The target is the ribosome maturation factor RimM, from the Bacteroidota/Chlorobiota group.

Target sequence: MSNPSPSGFMSIGHIDRAHGLQGEVKVIWELPDPSVIHNQENLVVFLKNNRGDLYPLRVLSIRTENKRNSVLFFVTFDQIANRSQAEAIQHHRLFIDTHLYDDWTHSAPEKNNNYDGFTAFDENGKLIGTIVPTDTPSVQPLVQVATTKGSLLIPLVEPYLVEINTTEQTIQFSNVDNLLDL

Starting nanobody, numbered sequentially along the chain: EVQLVESGGGLVEAGGSLRLSCVASGLTSSINIMAWFRQVPGQEREFVSHITVKSGSTYYADSVKGRFTISRDNAKNAMYLQMNELKPDDTAVYYCAAFIFYITSSGQLDVDTFWGQGTQVTVSS

Computed backbone of the complex, before any changes:
């Protein structure tokens, strides 16, 4: 008899911090288009316990706040009704079923453009570093770049992605200075 | 400690019905959520349905919505899955699960998980 496995589930983000007194948490989504979250009725997400086993939390409400170049998401869950309970789930990752994830992203998950060893440049032609394998699964297309200051994860989407040149084995990015602060 | 025993699986023709049962024993008063999962060997585990013990609220995966109904009998510490309009794609081992939520001494949420041994459902075409 096998125990249930986390395979078949994809990480979609994580809980940042408790917000307010009513069990709300700020959620950082790691989706290509987080707006799909607004259309979900009766959403169930999964978290891992301390032993790595998945367990469900039903989303009760989602609200947003606009802030400059980002949208903040605040979520409440069944079973999480006050600030103490919200604080108890800080920093946990959220997972969904792979089938629902595929519906949300419209991406081809097996489409694997391996750019390991490619050279990354900024919009001015300045070397950022070399693309290396990532050991962190992600729900969005991105690459890990080894720089002189450490590792950097850069999304392979606008506005960051300018051009991929497979013949020269290079990728040109823009707006990467903001990512160096993260 | 919680023990879960599933029953009610079997062979049924497409379009037919089965009712699965899961009886819980042990420290059952602490259970917050009970659920059904299913797995076809060589395929990914699939969530089917859950019921929140306190409120009775239910949720269903899209693939079973409208055909399956989860319910609970508090007096018997039993959970049921009524499966109607069964399809060959519903063929799987069905597992009962129970979840107990608590706050650790360090202030973190932890959840004890308990699983049954599973019951085979086979839907013939």
């Amino acid at each position: 008899m096998s125990n249930p496995s986390p395979s078949g589930f994809m990480s979609i983000g994580h809980i940042d911090r408790a917000h307010g007194l009513q069990g709300e948490v700020k959620v950082i989504w790691e989706l290509p288009d987080p707006s799909v979250i607004h259309n979900q009725e009766n959403l169930v997400v999964f978290l891992k316990n301390n032993r790595g086993d998945l367990y469900p939390l039903r989303v009760l409400s989602i609200r947003t706040e606009n802030k400059r170049n980002s949208v903040l998401f605040f979520v409440t869950f069944d079973q999480i009704a006050n600030r103490s309970q919200a604080e108890a789930i800080q920093h946990h990752r959220l997972f969904i079923d792979t089938h629902l994830y595929d519906d949300w992203t419209h991406s081809a998950p097996e489409k694997n453009n391996n750019y390991d060893g490619f050279t990354a440049f900024d919009e001015n032609g300045k070397l950022i570093g070399t693309i290396v394998p990532t050991d962190t699964p992600s729900v969005q297309p991105l690459v890990q770049v080894a720089t002189t200051k450490g590792s950097l994860l850069i999304p392979l989407v606008e506005p960051y992605l300018v051009e991929i040149n497979t013949t020269e084995q290079t990728i040109q990015f823009s707006n990467v200075d903001n990512l160096l602060d993260l | 400690e919680v023990q879960l025993v599933e029953s009610g699986g079997g062979l049924v023709e497409a379009g037919g019905s089965l009712r699965l049962s899961c009886v819980a024993s042990g420290l059952t008063s602490s259970i917050n959520i009970m659920a059904w999962f299913r797995q076809v060997p060589g395929q990914e585990r699939e969530f089917v349905s859950h019921i929140t013990v306190k409120s009775g609220s239910t949720y269903y995966a899209d693939s079973v919505k409208g055909r399956f109904t989860i319910s609970r009998d508090n007096a018997k510490n039993a959970m049921y899955l009524q499966m109607n309009e069964l399809k060959p794609d519903d063929t799987a081992v069905y597992y009962c699960a129970a979840f107990i939520f608590y706050i650790t001494s360090s202030g973190q949420l932890d959840v004890d998980t308990f699983w049954g041994q599973g019951t085979q459902v086979t839907v013939s075409s």

Every structure and binding effect described here is computed, and none has been measured.

## T52H+Q108S

Problem: How does T52H+Q108S, in CDR2 and CDR3, compare with the starting baseline?

Solution: It is a far poorer predicted binder. In the baseline, T52 hydrogen-bonds to target D78, and Q108 grazes target A88 and H92. The variant cannot be placed reliably, so neither mutation can be singled out.

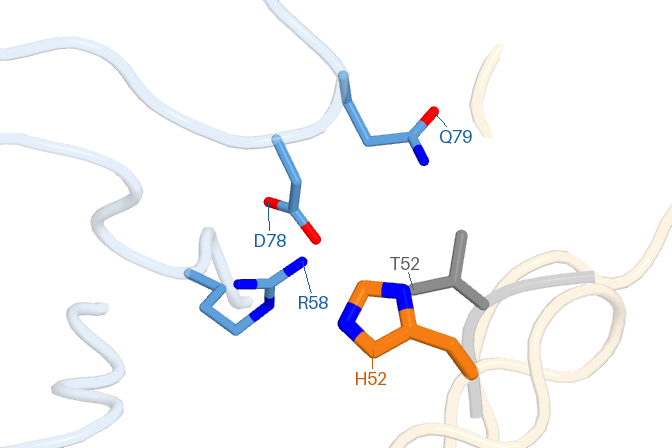
T52H near target R58, D78 and Q79, with the old side chain gray, the new one orange and target residues blue. Each close-up shows one of several predicted models, with close polar atoms joined by dashes; the text follows the consensus of the predictions, so the two can differ.

## F99Y+G107Y

Problem: What do two CDR3 tyrosines, F99Y+G107Y, do?

Solution: The variant underperforms in silico. Binder F99 rests against target Y55 and P56, while G107 skims target A88. The added hydroxyl or the new ring might crowd the interface, but the pose is too uncertain to tell.

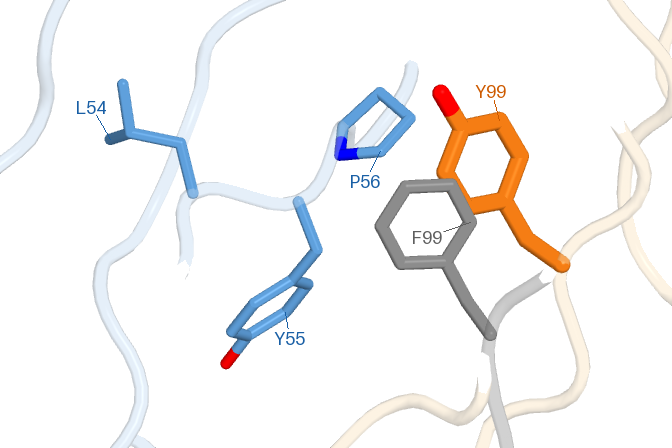
F99Y beside target L54, Y55 and P56.

## I33V+T52Q

Problem: How does I33V+T52Q, in CDR1 and CDR2, fare?

Solution: The calculation strongly disfavors it. It shortens the binder side chain lying on target P56 and lengthens the one bonded to target D78. No dependable pose emerges to show which matters.

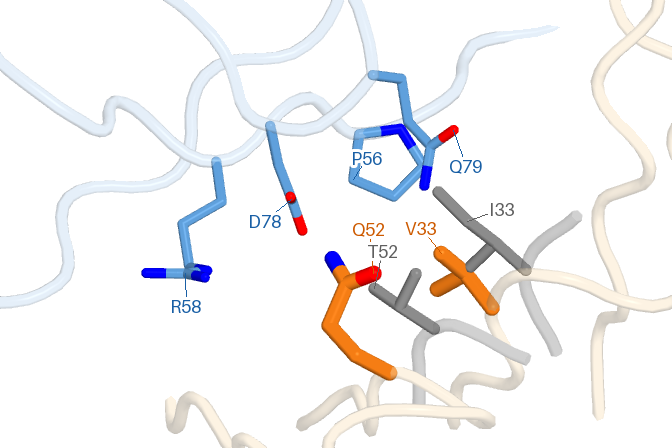
I33V+T52Q with target P56, R58, D78 and Q79.

## T52N

Problem: What about T52N alone?

Solution: Predicted binding is about unchanged. Asparagine, also small and polar, keeps threonine's hydrogen bond to target D78. Binder E44 gains one to target T98, without evident benefit. The baseline stays.

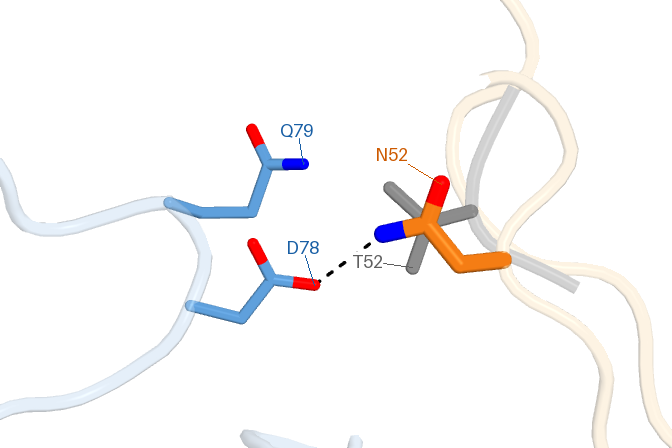
T52N beside target D78 and Q79.

## T113V

Problem: What happens with T113V in CDR3?

Solution: It ties the baseline in silico and is not kept. Valine has threonine's shape without the hydroxyl, so it still touches target D53 but loses the hydrogen bond, which seems dispensable. Binder L109 also comes away from target A88 and I89.

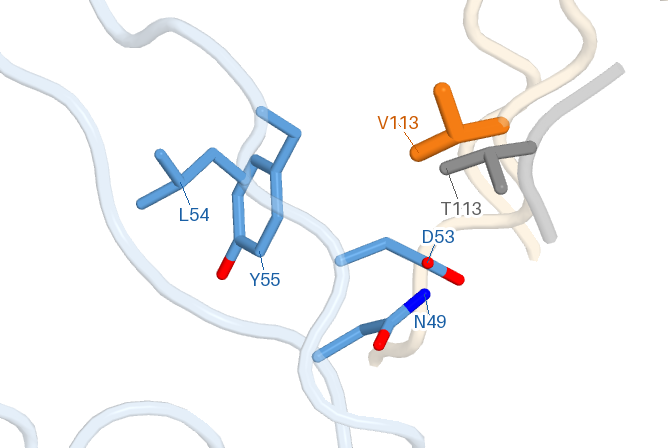
T113V among target N49, D53, L54 and Y55.

## F99W+F101V

Problem: How does resizing two CDR3 side chains with F99W+F101V turn out?

Solution: This is a poorer predicted binder. Both phenylalanines lie against target Y55, with F99 also reaching target P56 and F101 reaching target L57 and Q79. Enlarging one and shrinking the other may spoil that fit, though the variant's placement is unreliable.

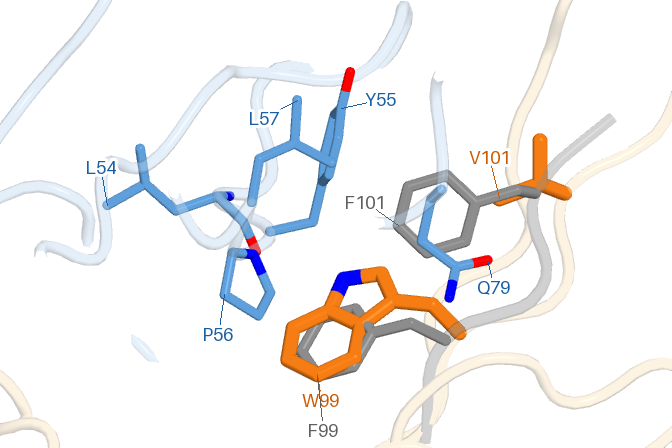
F99W+F101V laid onto the earlier design's pose, with target Y55, P56, L57 and Q79.

## I33E+V53L

Problem: What follows from I33E+V53L, in CDR1 and CDR2?

Solution: It far outperforms in silico and becomes the baseline. Binder position 33 trades nonpolar contact with target P56 for a hydrogen bond to target Q79, despite the like charge of target D78 nearby. Binder position 53 makes no steady contact before or after.

Elsewhere, binder F37 gains contact with target F9, binder F47 meets target D97, and binder H50 hydrogen-bonds to target R58. CDR3 gives up its contacts with target L57 and A88 and its hydrogen bond to target D53. The gain may reflect this broader resettling, and neither mutation can take sole credit.

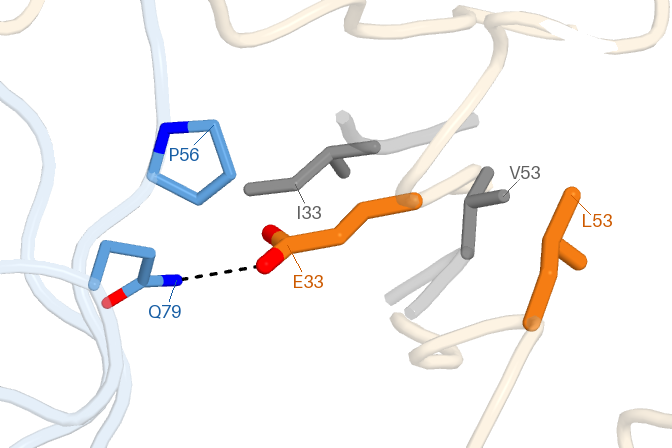
I33E+V53L with target P56 and Q79.

## D110K

Problem: What does reversing a CDR3 charge with D110K do?

Solution: The variant is heavily disfavored by the calculation. Binder D110 hydrogen-bonds to target N49 and forms a salt bridge with target R51. Lysine would plausibly repel that arginine, although the model finds no trustworthy pose.

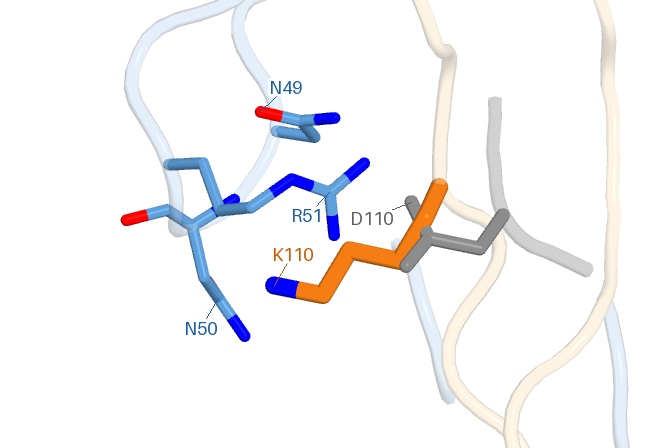
D110K laid onto the earlier design's pose, with target N49, N50 and R51.

## T52D

Problem: How does an acid in CDR2, T52D, compare?

Solution: The calculation rates it about level, so the baseline stands. Binder T52 now hydrogen-bonds to target R58, whereas aspartate sits near the like-charged target D78. Binder H50 and S57 also lose their bonds to R58, while F101 regains target L57. Those bonds to R58 appear nonessential.

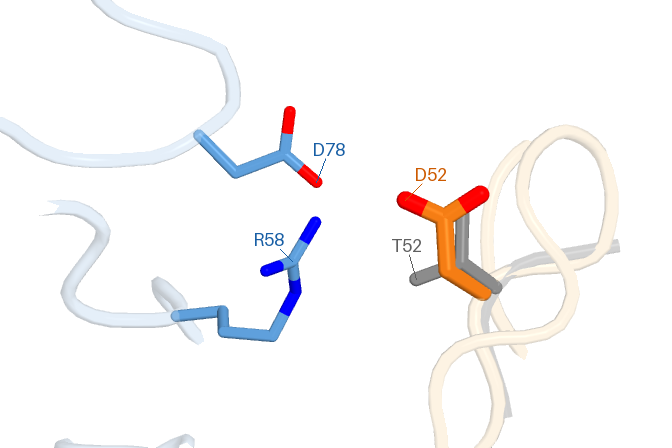
T52D near target R58 and D78.

## T52A+I103G

Problem: What comes of trimming CDR2 and CDR3 with T52A+I103G?

Solution: It underperforms badly in silico. Alanine only brushes target R58, and glycine loses isoleucine's faint contact with target Q85. Binder H50 and S57 again lose their bonds to R58, but T52D tolerates that. Lost bulk or a floppier CDR3 could be responsible, and the pair cannot be separated.

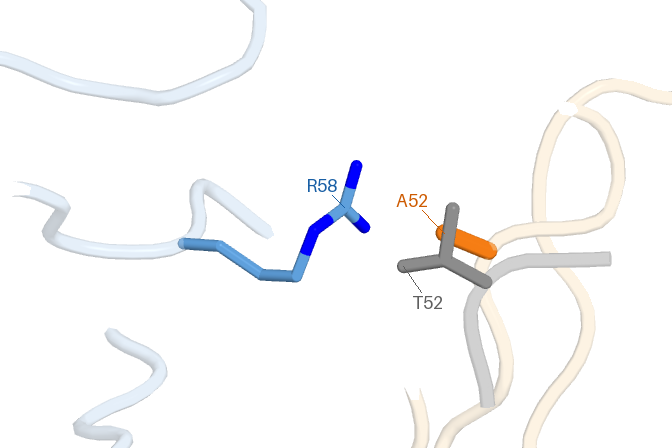
T52A beside target R58.

## T52I+D112M

Problem: How do the nonpolar replacements T52I+D112M fare?

Solution: The variant is a comparable predicted binder and is set aside. The pose shifts, with I52 leaning on target D78 and Q79 instead of bonding to target R58. In CDR3, M112 loses aspartate's salt bridge to target R51. New contacts may compensate, including a backbone hydrogen bond between binder L109 and target A88.

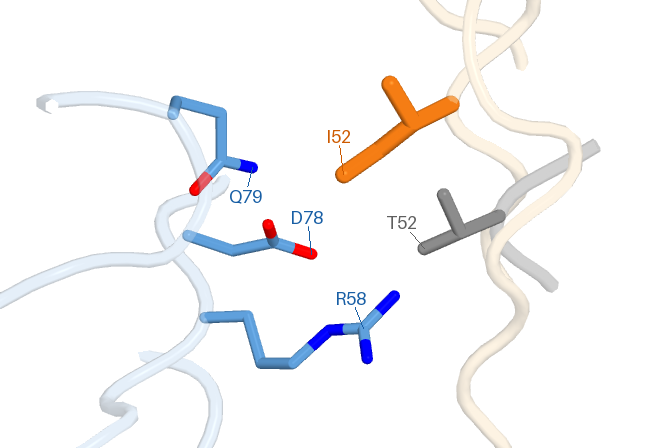
T52I with target R58, D78 and Q79.

## I103T

Problem: What is the effect of I103T in CDR3?

Solution: It is favored by the calculation and joins the baseline. Both side chains only graze target Q85, so the contacts do not explain the gain. A smaller, polar residue may simply suit this polar edge.

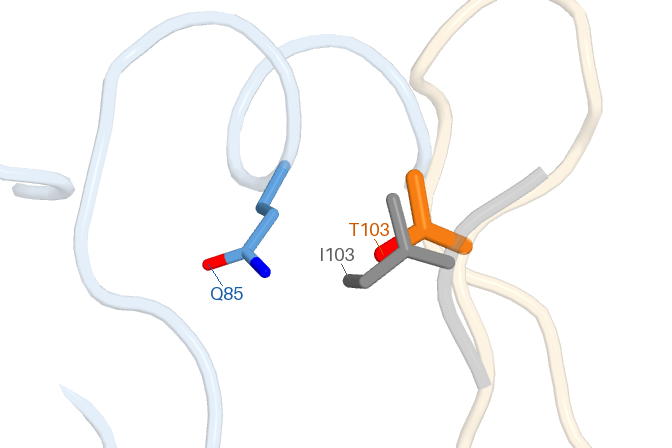
I103T beside target Q85.

## H50M

Problem: What does H50M, in CDR2, change?

Solution: The result is a much poorer predicted binder. Methionine touches target V44 and P56 just as histidine does, but binder F37 loses target F9 and L54, and binder F47 loses target D97. The rigid histidine ring may help seat these framework aromatics in a way a flexible chain cannot.

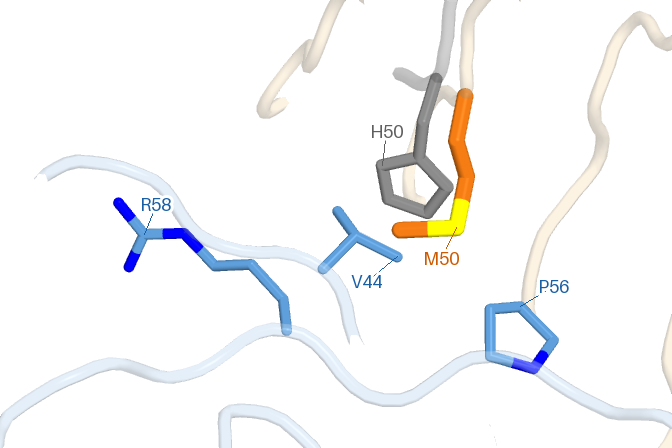
H50M among target V44, P56 and R58.

## D110Y

Problem: How does an aromatic residue fare in D110Y?

Solution: It underperforms in silico. Tyrosine gives up the hydrogen bond to target N49 and the salt bridge to target R51, making only glancing contact with target N50 and R51. A new hydrogen bond from binder T103 to target Q85 apparently fails to offset this.

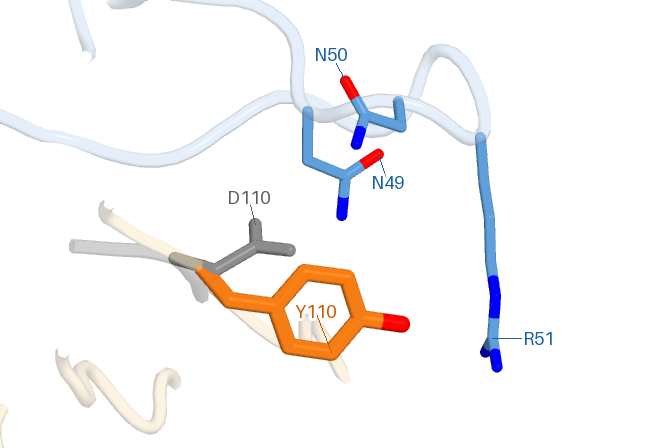
D110Y near target N49, N50 and R51.

## D110G

Problem: And what if that side chain is removed, with D110G?

Solution: The calculation disfavors this too. Glycine makes no lasting target contact, and nothing else changes. Together, the three replacements suggest that aspartate's own interactions matter, with charge reversal costing more than charge removal.

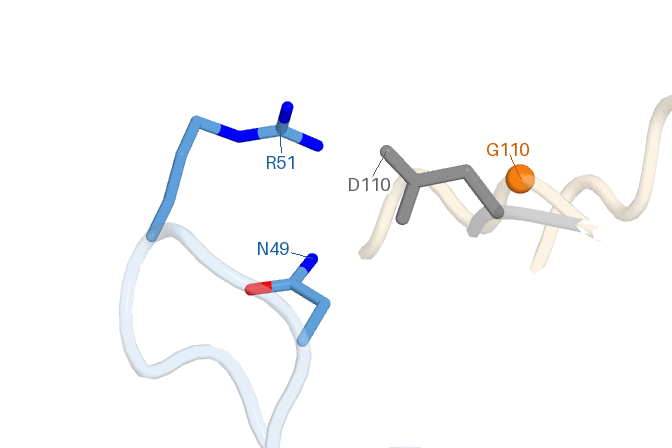
D110G near target N49 and R51.

## Q108G

Problem: What does removing another CDR3 side chain, with Q108G, do?

Solution: It gives a better predicted binder and becomes the baseline. Glutamine rests against target A88, while glycine lightly touches target S84, Q85 and A88. Less bulk or more backbone freedom may let the loop settle along this helix, though the contacts alone do not establish why.

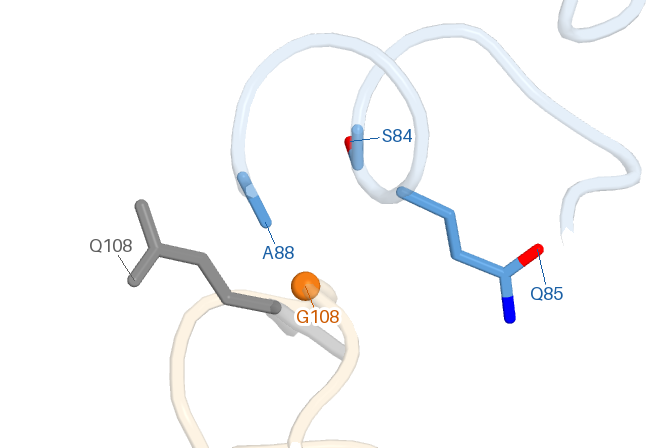
Q108G beside target S84, Q85 and A88.

## What the target wants

The best design carries I33E+V53L+I103T+Q108G. It is a far better predicted binder than the start, with a confidently modelled interface.

Final sequence: EVQLVESGGGLVEAGGSLRLSCVASGLTSSINEMAWFRQVPGQEREFVSHITLKSGSTYYADSVKGRFTISRDNAKNAMYLQMNELKPDDTAVYYCAAFIFYTTSSGGLDVDTFWGQGTQVTVSS

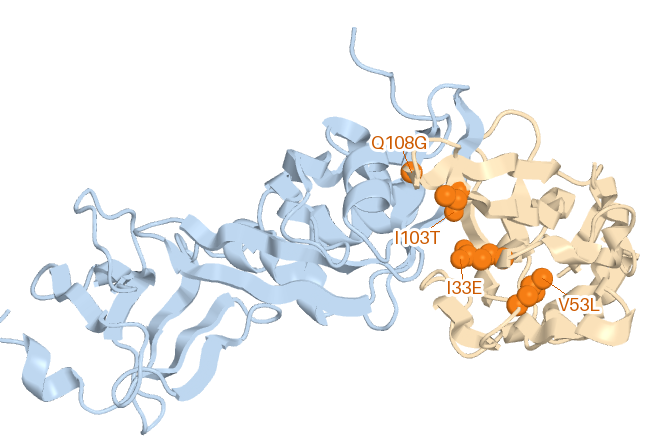
The final complex, with the target pale blue, the binder pale orange and the side chains that differ from the start as orange spheres.

The predictions favor an aromatic core. Binder F99 and F101 cover target Y55 and P56, binder H50 and Y59 meet target V44, and framework F37 and F47 lie against target F46. Histidine is preferred to methionine at binder position 50, and both paired variants that alter F99 are disfavored.

Around that core, the calculations favor aspartate at binder position 110, facing target N49 and R51. Binder E33, bonded to target Q79, is favored in combination with L53. Near the target helix bearing Q85 and A88, the preferred binder residues are threonine at 103 and glycine at 108.

Binder position 52 tolerates asparagine or aspartate, and 113 tolerates valine, without predicted gain. The predictions argue against lysine, tyrosine or glycine at binder position 110, and against the pairs T52H+Q108S, I33V+T52Q and T52A+I103G.